# Nanobody variants against the hydrogenase maturation factor HypD

HypD from Rhodobacter capsulatus is a maturation factor that helps assemble the metal center of [NiFe] hydrogenases. It was the target for a series of nanobody (VHH) mutants.

Target sequence: MKFASEFRDPALAKGLLAEIARLADQIGATAEKPVHIMEICGGHTHSIFRYGLDKLIHPGIEFIHGPGCPVCVLPRARVDECIEIAGRPEVIFCTFGDAMRVPGSKLSLMQAKAAGADIRMVYSPLDALELARRNPGREVVFFGLGFETTTPSTALAIQQAAREGLANFSVFCNHITVPEPIRALLDDPYMRLDGFIGPGHVSMVIGIHPYDFIAEDYGKPLVVAGFEPTDLLQSVLMVLRQISQGRAAIENQYARVVPEHGNRVSLAAIADVYERRPSFEWRGLGEIDASGLRIRAAYRAHDAEEKFGVGYAGQRAAVEEAEGCACGAVMTGRMKPVACAQFGKGCTPEMPLGALMVSSEGACAAYWQYGGARAAE

Starting nanobody: EVQLVESGGRLVRTGGSLRLSCAASGFGFSWFGMGWFRQAPGKEREVVASINYHGAKTYHADFVKGRFTISRDNAKNTVYLQMNSLKPEDTAVYYCAKDFRATWEGAFDSWGQGTQVTVSS

The predicted pose of the binder on its target:
């Protein structure tokens, strides 16, 4: 196994690993009493498993794979609501491709498409906007899914549709935010988290100061990290330095890309188009206050929930997780994917039981692709 | 629903002082930054001051620096603007605003109805 030699700068990687080991020993971190570091972004989850960083790093350091990607936390009820909208004969339902396989109560969007629903894979909300221009007799609905990295582009599409008077474009908004689930996890008395690897791409939009409460109220360090293996190793080292010094602060390892104060244009678009929902359901985590976005009344003509009377504008029923699915336990660090009874049996990438097996950035999918199987190579 | 209700605006002489209050409800007040805006007749709305979720970090516009002070009381769900050394050009409708985030950096998403401040010579 040659993980260190596969890095862009193997000497730097070896030096970082050695210093991490030194600090972990100084802190007294062991496999029996590890330092728990949560990485939040699905891109970091993917990089950790792709490069085997979880195995290369000191055994006293344990990564906890947080609510990594928006697909991974998409509730079954929201999939059902997408299918209800898409089943209308007048609707063209536009979605990102990775959402299509997420299991609903009965069907996924991919299965609904195979059954005749007009569901189209798009690469941006602007593709859906163009479809609405070209199809004035149809109702084009874009599935607004994602964290703050994607919310600005959806907001711009809504603003543009409003400026054009484009009445047949709407968004089924499932946009969510990063800081609020972190607060919910830190308030959970069963969570044992010592530090955080903060998201790189989300932080380009919101900056680093939305995380200040993690250090100031909970006493936990957070380092905003890049996605290269050495970015991650350096960020782990920065977390360990804070722990060893008895301090907690928000640090920006990815300052070459992440501006301290975020993106003013993107933030203005978000503030103009959305408001906070009082509460929002997260698959595997339950209801989290102020964590979801809804389209403001000023843009109601472009809100698919309001237009079709679905979701939070309609009648909602509680939808429980599939029997035997342990996604919540995996996402909160209580269980590794391979310890799930369904892993590789009732839950596979071809037949996913839970959302964490759908996206390549989900912990279960990453373990399937890169985990124990790669040890034989 | 987010509700922001300003109070305390009135007529005051040049050099005088005034304290504005904003009662907030319908959201987790202590989770979000807050701010004050103003709009004079025929002019654009402009930011006056902002404050982070717990009150330790603030911003004040240059035209009010040293004269106005933003503060908050999370136990009362209230944000304040203490206005000292008032000038006729401070005459405006003053609006309380909620930040989308927990910071003092100003990404405001909700406003109150406003309270009129008039400074006479």
């Amino acid at each position: 196994m040659k993980f260190a030699s596969e890095f862009r700068d193997p000497a730097l990687a070896k030096g970082l690993l050695a210093e991490i080991a030194r600090l972990a020993d100084q802190i007294g971190a062991t496999a029996e009493k590890p330092v728990h570091i949560m990485e939040i972004c699905g891109g970091h989850t993917h990089s950790i498993f792709r490069y085997g960083l979880d195995k290369l790093i000191h055994p006293g350091i344990e990564f906890i794979h947080g609510p990594g990607c928006p697909v991974c936390v998409l509730p079954r009820a929201r999939v059902d609501e997408c299918i209800e909208i898409a089943g209308r004969p007048e609707v063209i339902f536009c979605t990102f491709g990775d959402a299509m396989r997420v299991p609903g109560s009965k069907l996924s969007l991919m299965q609904a498409k195979a059954a005749g629903a007009d569901i189209r894979m798009v690469y941006s909300p602007l593709d859906a906007l163009e479809l609405a221009r070209r199809n004035p007799g149809r109702e084009v609905v874009f599935f607004g899914l994602g964290f703050e990295t994607t919310t600005p582009s959806t907001a711009l599409a809504i603003q543009q549709a409003a400026r054009e008077g484009l009445a047949n474009f709407s968004v089924f908004c499932n946009h969510i935010t990063v800081p609020e689930p972190i607060r919910a996890l830190l308030d959970d008395p069963y969570m044992r988290l010592d530090g955080f690897i903060g998201p790189g791409h989300v932080s380009m939009v919101i900056g680093i100061h939305p995380y200040d409460f993690i250090a100031e109220d909970y006493g936990k360090p957070l380092v905003v990290a890049g996605f290269e293996p050495t970015d991650l190793l350096q960020s782990v080292l920065m977390v360990l330095r804070q722990i060893s010094q008895g301090r907690a602060a928000i640090e920006n390892q990815y300052a070459r890309v992440v501006p301290e104060h975020g993106n003013r244009v993107s933030l203005a678009a978000i503030a103009d188009v959305y408001e906070r929902r009082p509460s929002f359901e997260w698959r595997g985590l339950g209801e989290i206050d102020a964590s979801g976005l809804r389209i403001r009344a000023a843009y109601r003509a472009h809100d698919a929930e309001e237009k079709f009377g679905v979701g939070y504008a309609g009648q909602r029923a509680a939808v429980e997780e599939a029997e035997g699915c342990a996604c919540g336990a995996v996402m909160t660090g209580r269980m590794k994917p391979v310890a799930c009874a369904q892993f590789g049996k009732g839950c596979t990438p071809e037949m996913p039981l839970g959302a964490l097996m759908v996206s390549s950035e989900g912990a279960c999918a990453a373990y399937w692709q890169y985990g124990g199987a790669r040890a034989a190579e | 629903e987010v509700q922001l209700v300003e109070s305390g605006g009135r007529l005051v002489r040049t050099g005088g002082s005034l304290r504005l209050s904003c009662a907030a409800s319908g959201f987790g007040f202590s989770w979000f930054g807050m701010g004050w805006f103003r709009q004079a007749p025929g002019k654009e709305r402009e930011v006056v001051a902002s404050i982070n979720y717990h009150g330790a970090k603030t911003y004040h516009a240059d035209f009010v620096k040293g004269r106005f002070t933003i503060s908050r009381d999370n136990a009362k769900n209230t944000v304040y603007l203490q206005m000292n050394s008032l000038k006729p050009e401070d005459t405006a409708v003053y609006y309380c605003a909620k930040d989308f985030r927990a910071t003092w950096e100003g990404a405001f998403d909700s406003w109150g109805q406003g309270t009129q401040v008039t400074v006479s010579s």

Residues are numbered sequentially along each chain, without an antibody numbering scheme. The site on HypD included helical residues such as His209, Pro210, Phe213, Glu216, Asp217 and Ile270, the strand residues Glu275, Arg276 and Asp289, and the loop residues His261 and Arg296.

All structures and binding effects described here were computed, and none was measured. Each mutant was compared with the parent sequence, meaning the best design at that point.

## CDR1 and CDR3 near target Arg276 and Arg296

The first mutant combined F32Y in CDR1 with S110Y in CDR3. Binder Phe32 had rested against target Arg276, while Ser110 had only grazed target Arg296. Predicted binding was improved, and both mutations entered the parent sequence. Tyr32 kept the contact with Arg276, and Tyr110 lay against Arg296 and formed a hydrogen bond to target Glu275. The long phenol side chain at position 110 plausibly reached a surface that serine could not, although the two mutations were not tested separately.

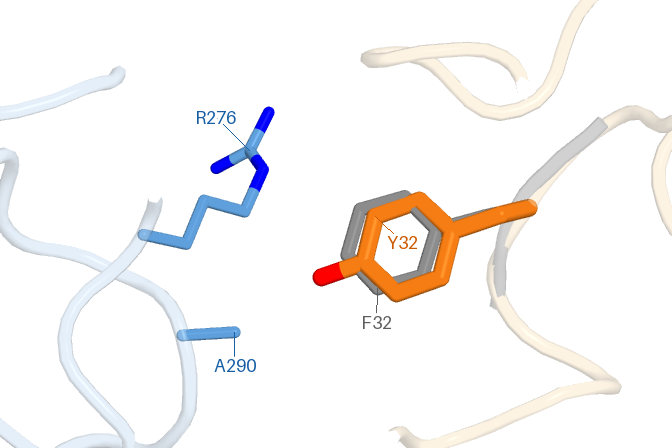
F32Y beside target Arg276 and Ala290, with the old side chain in gray, the new one in orange and target residues in blue. The close-ups each come from a single predicted structure, whose polar contacts are dashed; the description keeps to bonds found in a majority of the models.

## CDR2 at target Phe213 and Asp217

Y53H replaced a CDR2 tyrosine that lay against target Phe213 and Asp217 and hydrogen-bonded to the aspartate. The mutant was strongly disfavored by the calculation and was set aside. Its position on the target was too uncertain for new contacts to be assigned. Histidine is shorter and more polar than tyrosine, and probably could not both cover the phenyl ring and reach the carboxylate.

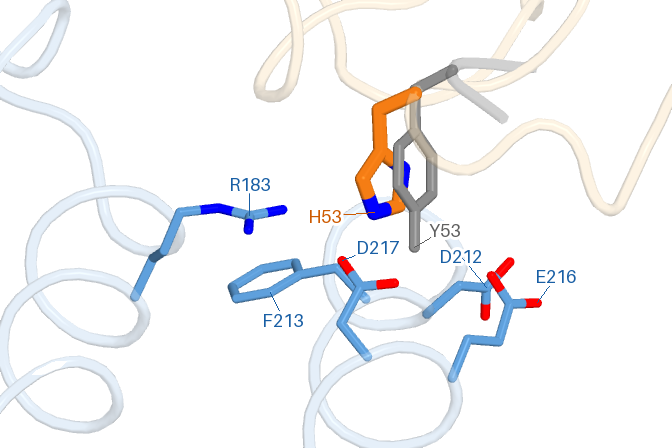
Y53H with target Arg183, Asp212, Phe213, Glu216 and Asp217.

## The central CDR3 residues and CDR1 position 32

Y32F was next paired with R101K. Binder Tyr32 had contacted target Arg276, and Arg101 had hydrogen-bonded to the backbone of target Ile206 while leaning on Leu267. This mutant was predicted to bind far more weakly, so the parent sequence was retained. No reliable binding geometry emerged. Lysine preserves the positive charge but lacks the flat guanidinium group and its array of hydrogen-bond donors, which may have mattered at the Ile206 backbone. A contribution from Y32F could not be excluded.

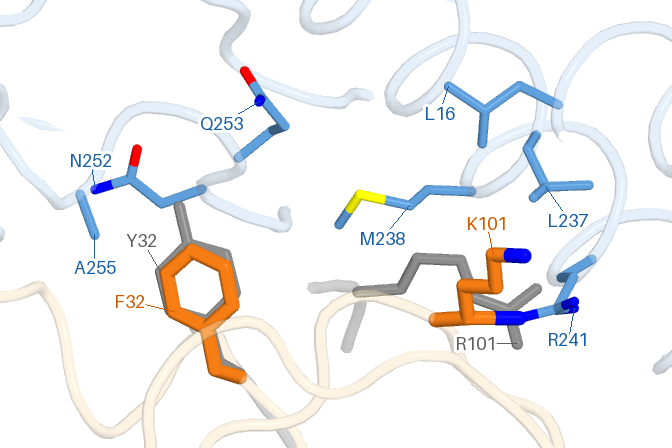
R101K and Y32F, with the parent overlaid on the mutant's pose and target residues including Leu237, Met238, Arg241 and Gln253 drawn.

Another mutant joined Y32F, at the Arg276 contact, to A102T, at a CDR3 alanine that had no consistent contact with HypD. Predicted binding was greatly reduced, and the pair was not kept. The nanobody could not be placed with confidence, and the parent's contacts did not explain the loss. One possibility is that a β-branched threonine disturbed the shape of CDR3.

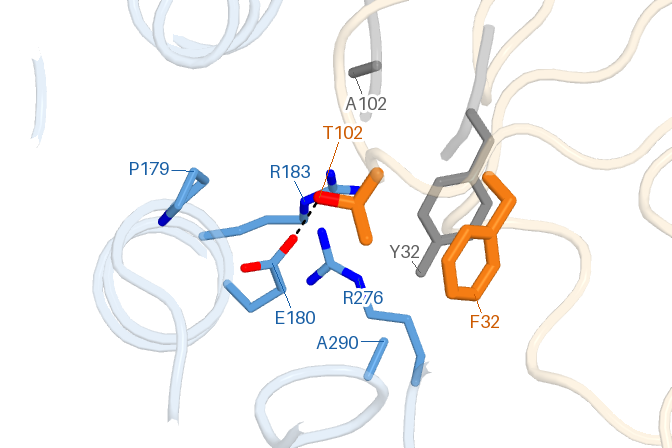
Y32F and A102T with target Pro179, Glu180, Arg183, Arg276 and Ala290.

Y32F was also combined with W104M, which replaced a CDR3 tryptophan resting on target His209. The pair was expected to reduce affinity sharply and was dropped. The modelled complex was again unreliable. A flexible methionine may be a poor substitute for a broad indole against a histidine ring. Because this mutant and the preceding two shared Y32F, none isolated its CDR3 mutation. The starting nanobody had formed a defined interface with Phe32, however, which suggested that the CDR3 changes contributed.

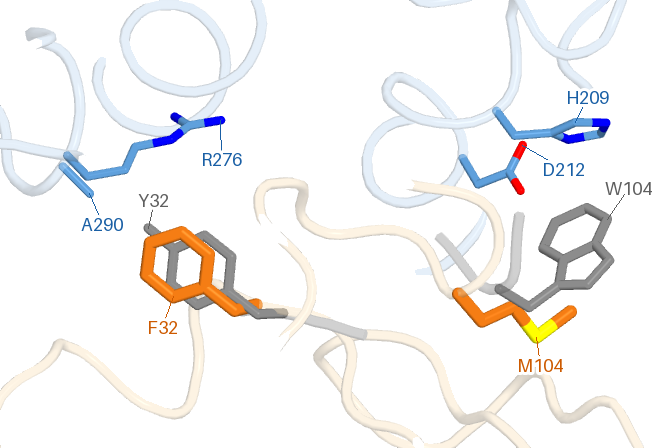
Y32F and W104M with target His209, Asp212, Arg276 and Ala290.

F100Q altered a CDR3 residue that touched target Ile270, Arg276 and Leu293 and made a backbone hydrogen bond to Arg276. The calculation heavily disfavored it, leaving the parent sequence in place. No trustworthy pose was obtained. Since glutamine can make the same backbone bond, the likely cause was the exchange of an aromatic ring for a polar amide beside the target's isoleucine and leucine.

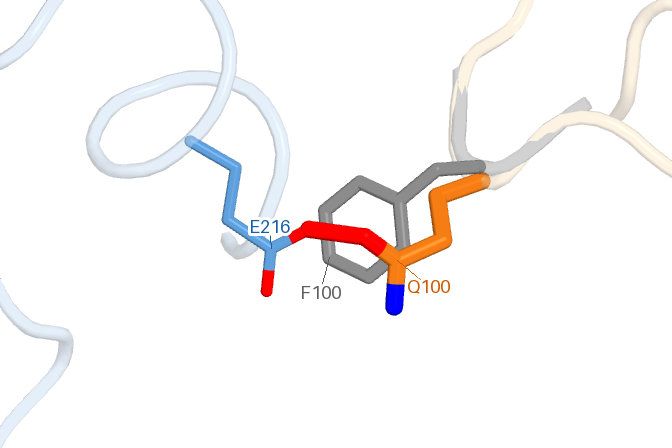
F100Q, with the parent overlaid on the mutant's pose and target Glu216 drawn.

## The CDR1 edge of the interface

G28K added a side chain at a CDR1 glycine that had made no lasting contact with the target. The mutant was predicted to bind more tightly and became the parent sequence. Lys28 lay against target Asp289 and formed a salt bridge with it. Elsewhere, binder Tyr32 gained a hydrogen bond to target Glu180, and binder Arg101 gained contact with target Pro210. Binder Lys98 also came close to the like-charged target Arg276. The new charge pair probably drove the gain, outweighing any such repulsion.

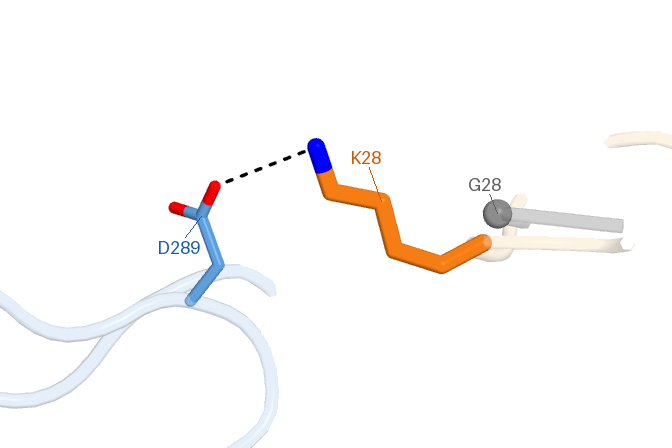
G28K with target Asp289.

## CDR2 along the acidic helix, with CDR1 position 32

Y53I and A56I were introduced together in CDR2. Tyr53 had engaged target Phe213 and Asp217, whereas Ala56 had no regular partner on HypD. Predicted binding was reduced, and neither mutation was carried forward. Ile53 only brushed target Arg183, Phe213 and Asp217, and Ile56 remained without a stable contact. Binder His54 picked up contact with Phe213 and a hydrogen bond to Asp217, but the changes at Tyr32, Lys98 and Arg101 that had accompanied G28K disappeared. Taken with Y53H, this suggested that position 53 benefited from tyrosine's combination of ring, reach and hydroxyl, though A56I may also have played a part.

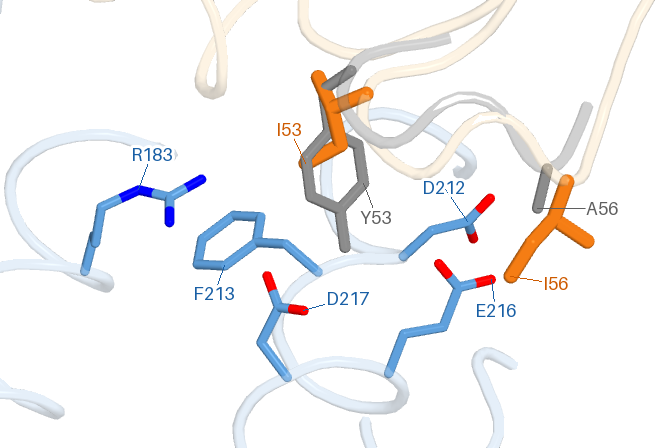
Y53I and A56I with target Arg183, Asp212, Phe213, Glu216 and Asp217.

The next mutant carried Y32N and A56N. Binder Tyr32 by now hydrogen-bonded to target Glu180 and Arg276 and lay along the arginine, while Ala56 still had no steady partner. Predicted binding was essentially unchanged, and the parent sequence stayed. Asn32 made no persistent contact, and binder Trp31 lost its contact with Glu180. Binder Asn56 and Tyr53 formed hydrogen bonds to target Glu216 as His54 gave up its own, and binder Lys98 was no longer near Arg276. These gains and losses may have cancelled, but the result indicated that a ring at position 32 was dispensable in this background.

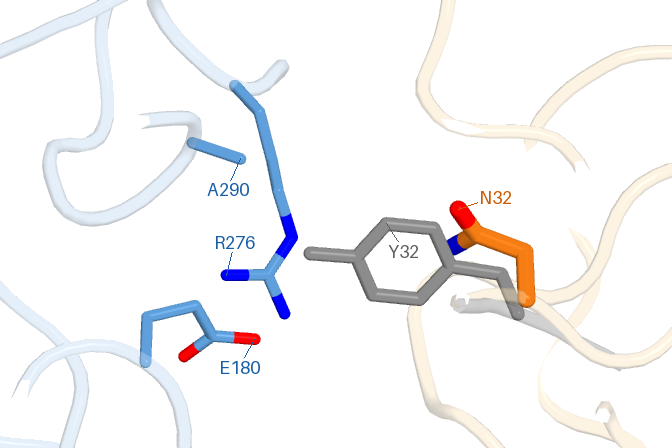
Y32N with target Glu180, Arg276 and Ala290.

## CDR3 at target His209 and Pro210

T103V exchanged a hydroxyl for a methyl group on a CDR3 threonine that sat against target His209 and Pro210. The mutation was expected to reduce affinity greatly and was not retained. The calculation yielded no dependable arrangement of the complex. Valine is nearly the same size as threonine, and Thr103 had shown no hydrogen bond to the target, so the contacts left the result unexplained. The hydroxyl may have supported the loop's own conformation.

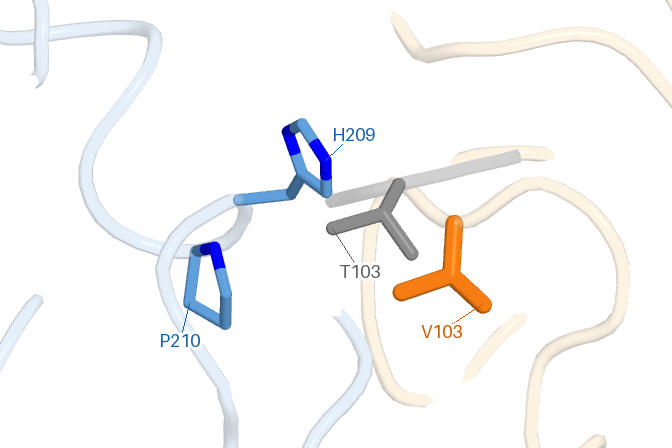
T103V with target His209 and Pro210.

## CDR2 at target Glu216

H54R was tested with A56S. Binder His54 had hydrogen-bonded to target Glu216, and Ala56 had lacked a consistent contact. The pair was slightly favored by the calculation and was adopted into the parent sequence. Arg54 lay along Glu216, hydrogen-bonded to its backbone and formed salt bridges with target Glu216 and Asp217. Ser56 made only glancing contact with Glu216, to which binder Tyr53 gained a hydrogen bond. A positive side chain facing adjacent carboxylates offered a reasonable explanation for the small gain, but its effect was not separated from that of A56S.

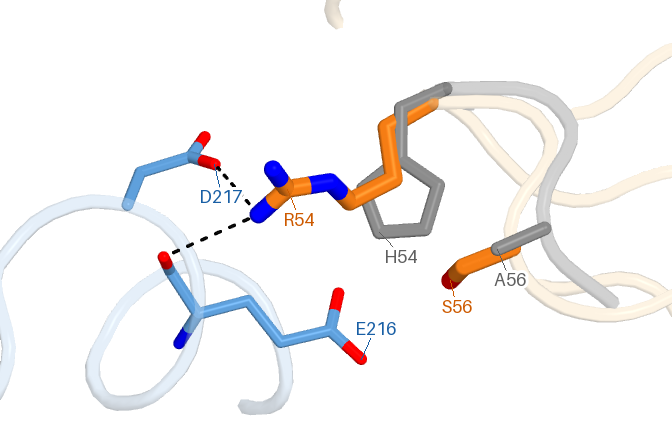
H54R and A56S with target Glu216 and Asp217.

## CDR3 between target Arg296 and His209

D109K reversed the charge of a CDR3 aspartate that touched target Ala271 and made a backbone hydrogen bond to Arg296. Much weaker binding was predicted, and the parent sequence was kept. The mutant's contacts could not be established. A lysine near Arg296 may have been repelled, or the aspartate may have helped shape the base of the loop.

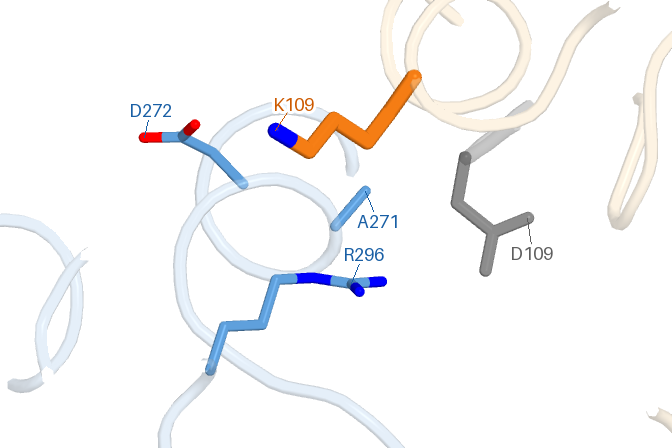
D109K, with the parent overlaid on the mutant's pose and target Ala271, Asp272 and Arg296 drawn.

E105L and D109I made two acidic CDR3 residues hydrophobic. Glu105 had contacted target His209 and His261, with a hydrogen bond to the latter, and Asp109 had met target Ala271 and Arg296. Predicted binding was severely reduced, and the mutant was set aside. It had no well-defined placement on HypD. Leucine cannot reproduce the side-chain hydrogen bonding of glutamate, and the result was also consistent with a need for aspartate at position 109. Either mutation could have been responsible.

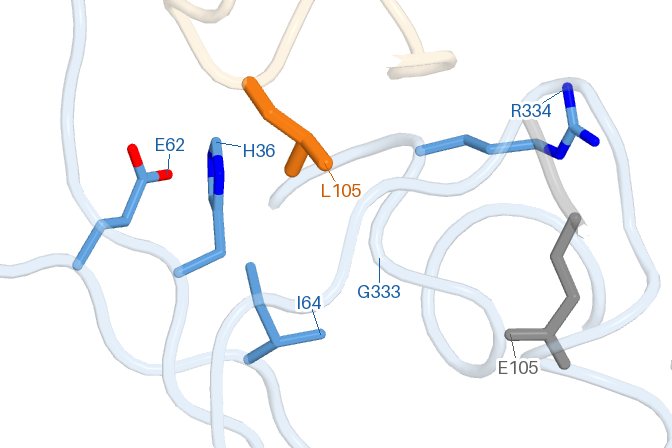
E105L, with the parent overlaid on the mutant's pose and target His36, Glu62, Ile64, Gly333 and Arg334 drawn.

T103K placed a long, charged side chain where the binder threonine had met target His209 and Pro210. It was strongly disfavored by the calculation and was not adopted. No credible pose was available to inspect. Bulk or charge might account for lysine but not for valine, so the two results together suggested a preference for a residue that is both small and polar.

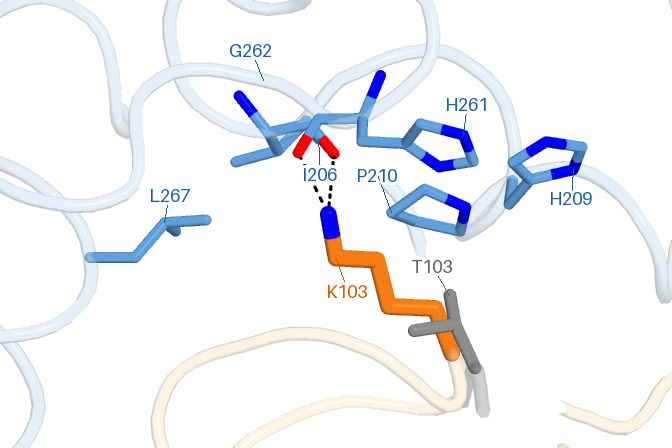
T103K with target Ile206, His209, Pro210, His261, Gly262 and Leu267.

## The whole interface

The best design carried G28K, F32Y, H54R, A56S and S110Y. It was predicted to bind far more tightly than the starting nanobody, and its interface was modelled with confidence.

Final nanobody: EVQLVESGGRLVRTGGSLRLSCAASGFKFSWYGMGWFRQAPGKEREVVASINYRGSKTYHADFVKGRFTISRDNAKNTVYLQMNSLKPEDTAVYYCAKDFRATWEGAFDYWGQGTQVTVSS

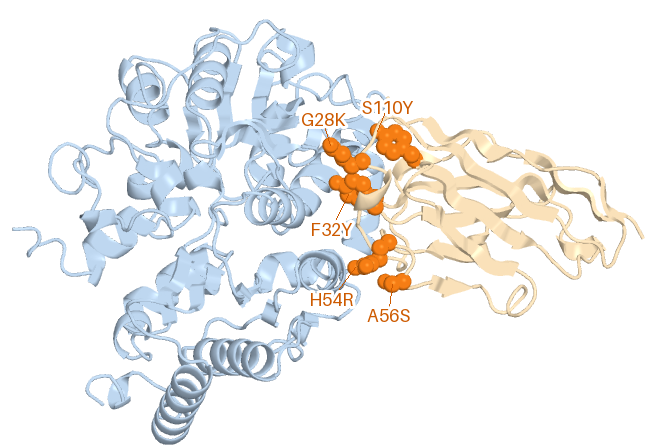
The final complex, with HypD in pale blue, the nanobody in pale orange and side chains that differ from the start as orange spheres.

The predictions favored a binder anchored by CDR3 and by Tyr53 of CDR2. Single mutations supported aromatic Phe100 against target Ile270, small polar Thr103 against target His209 and Pro210, Asp109 near target Arg296, and Tyr53 spanning target Phe213 and Asp217. Keeping binder Arg101, Ala102, Trp104 and Glu105 was also favored, although that evidence came only from paired mutations.

Around this core, the predictions favored long side chains that complement the target's acidic residues. The clearest case was binder Lys28 at Asp289, while Tyr110 at Glu275 and, more modestly, Arg54 at Glu216 and Asp217 each belonged to a favored pair. Binder positions 32 and 56 appeared to allow some polar variation. The changes to avoid, by these calculations, were replacing the aromatic residues at 53 and 100, putting a nonpolar or long charged residue at 103, and removing the acidic side chains of CDR3.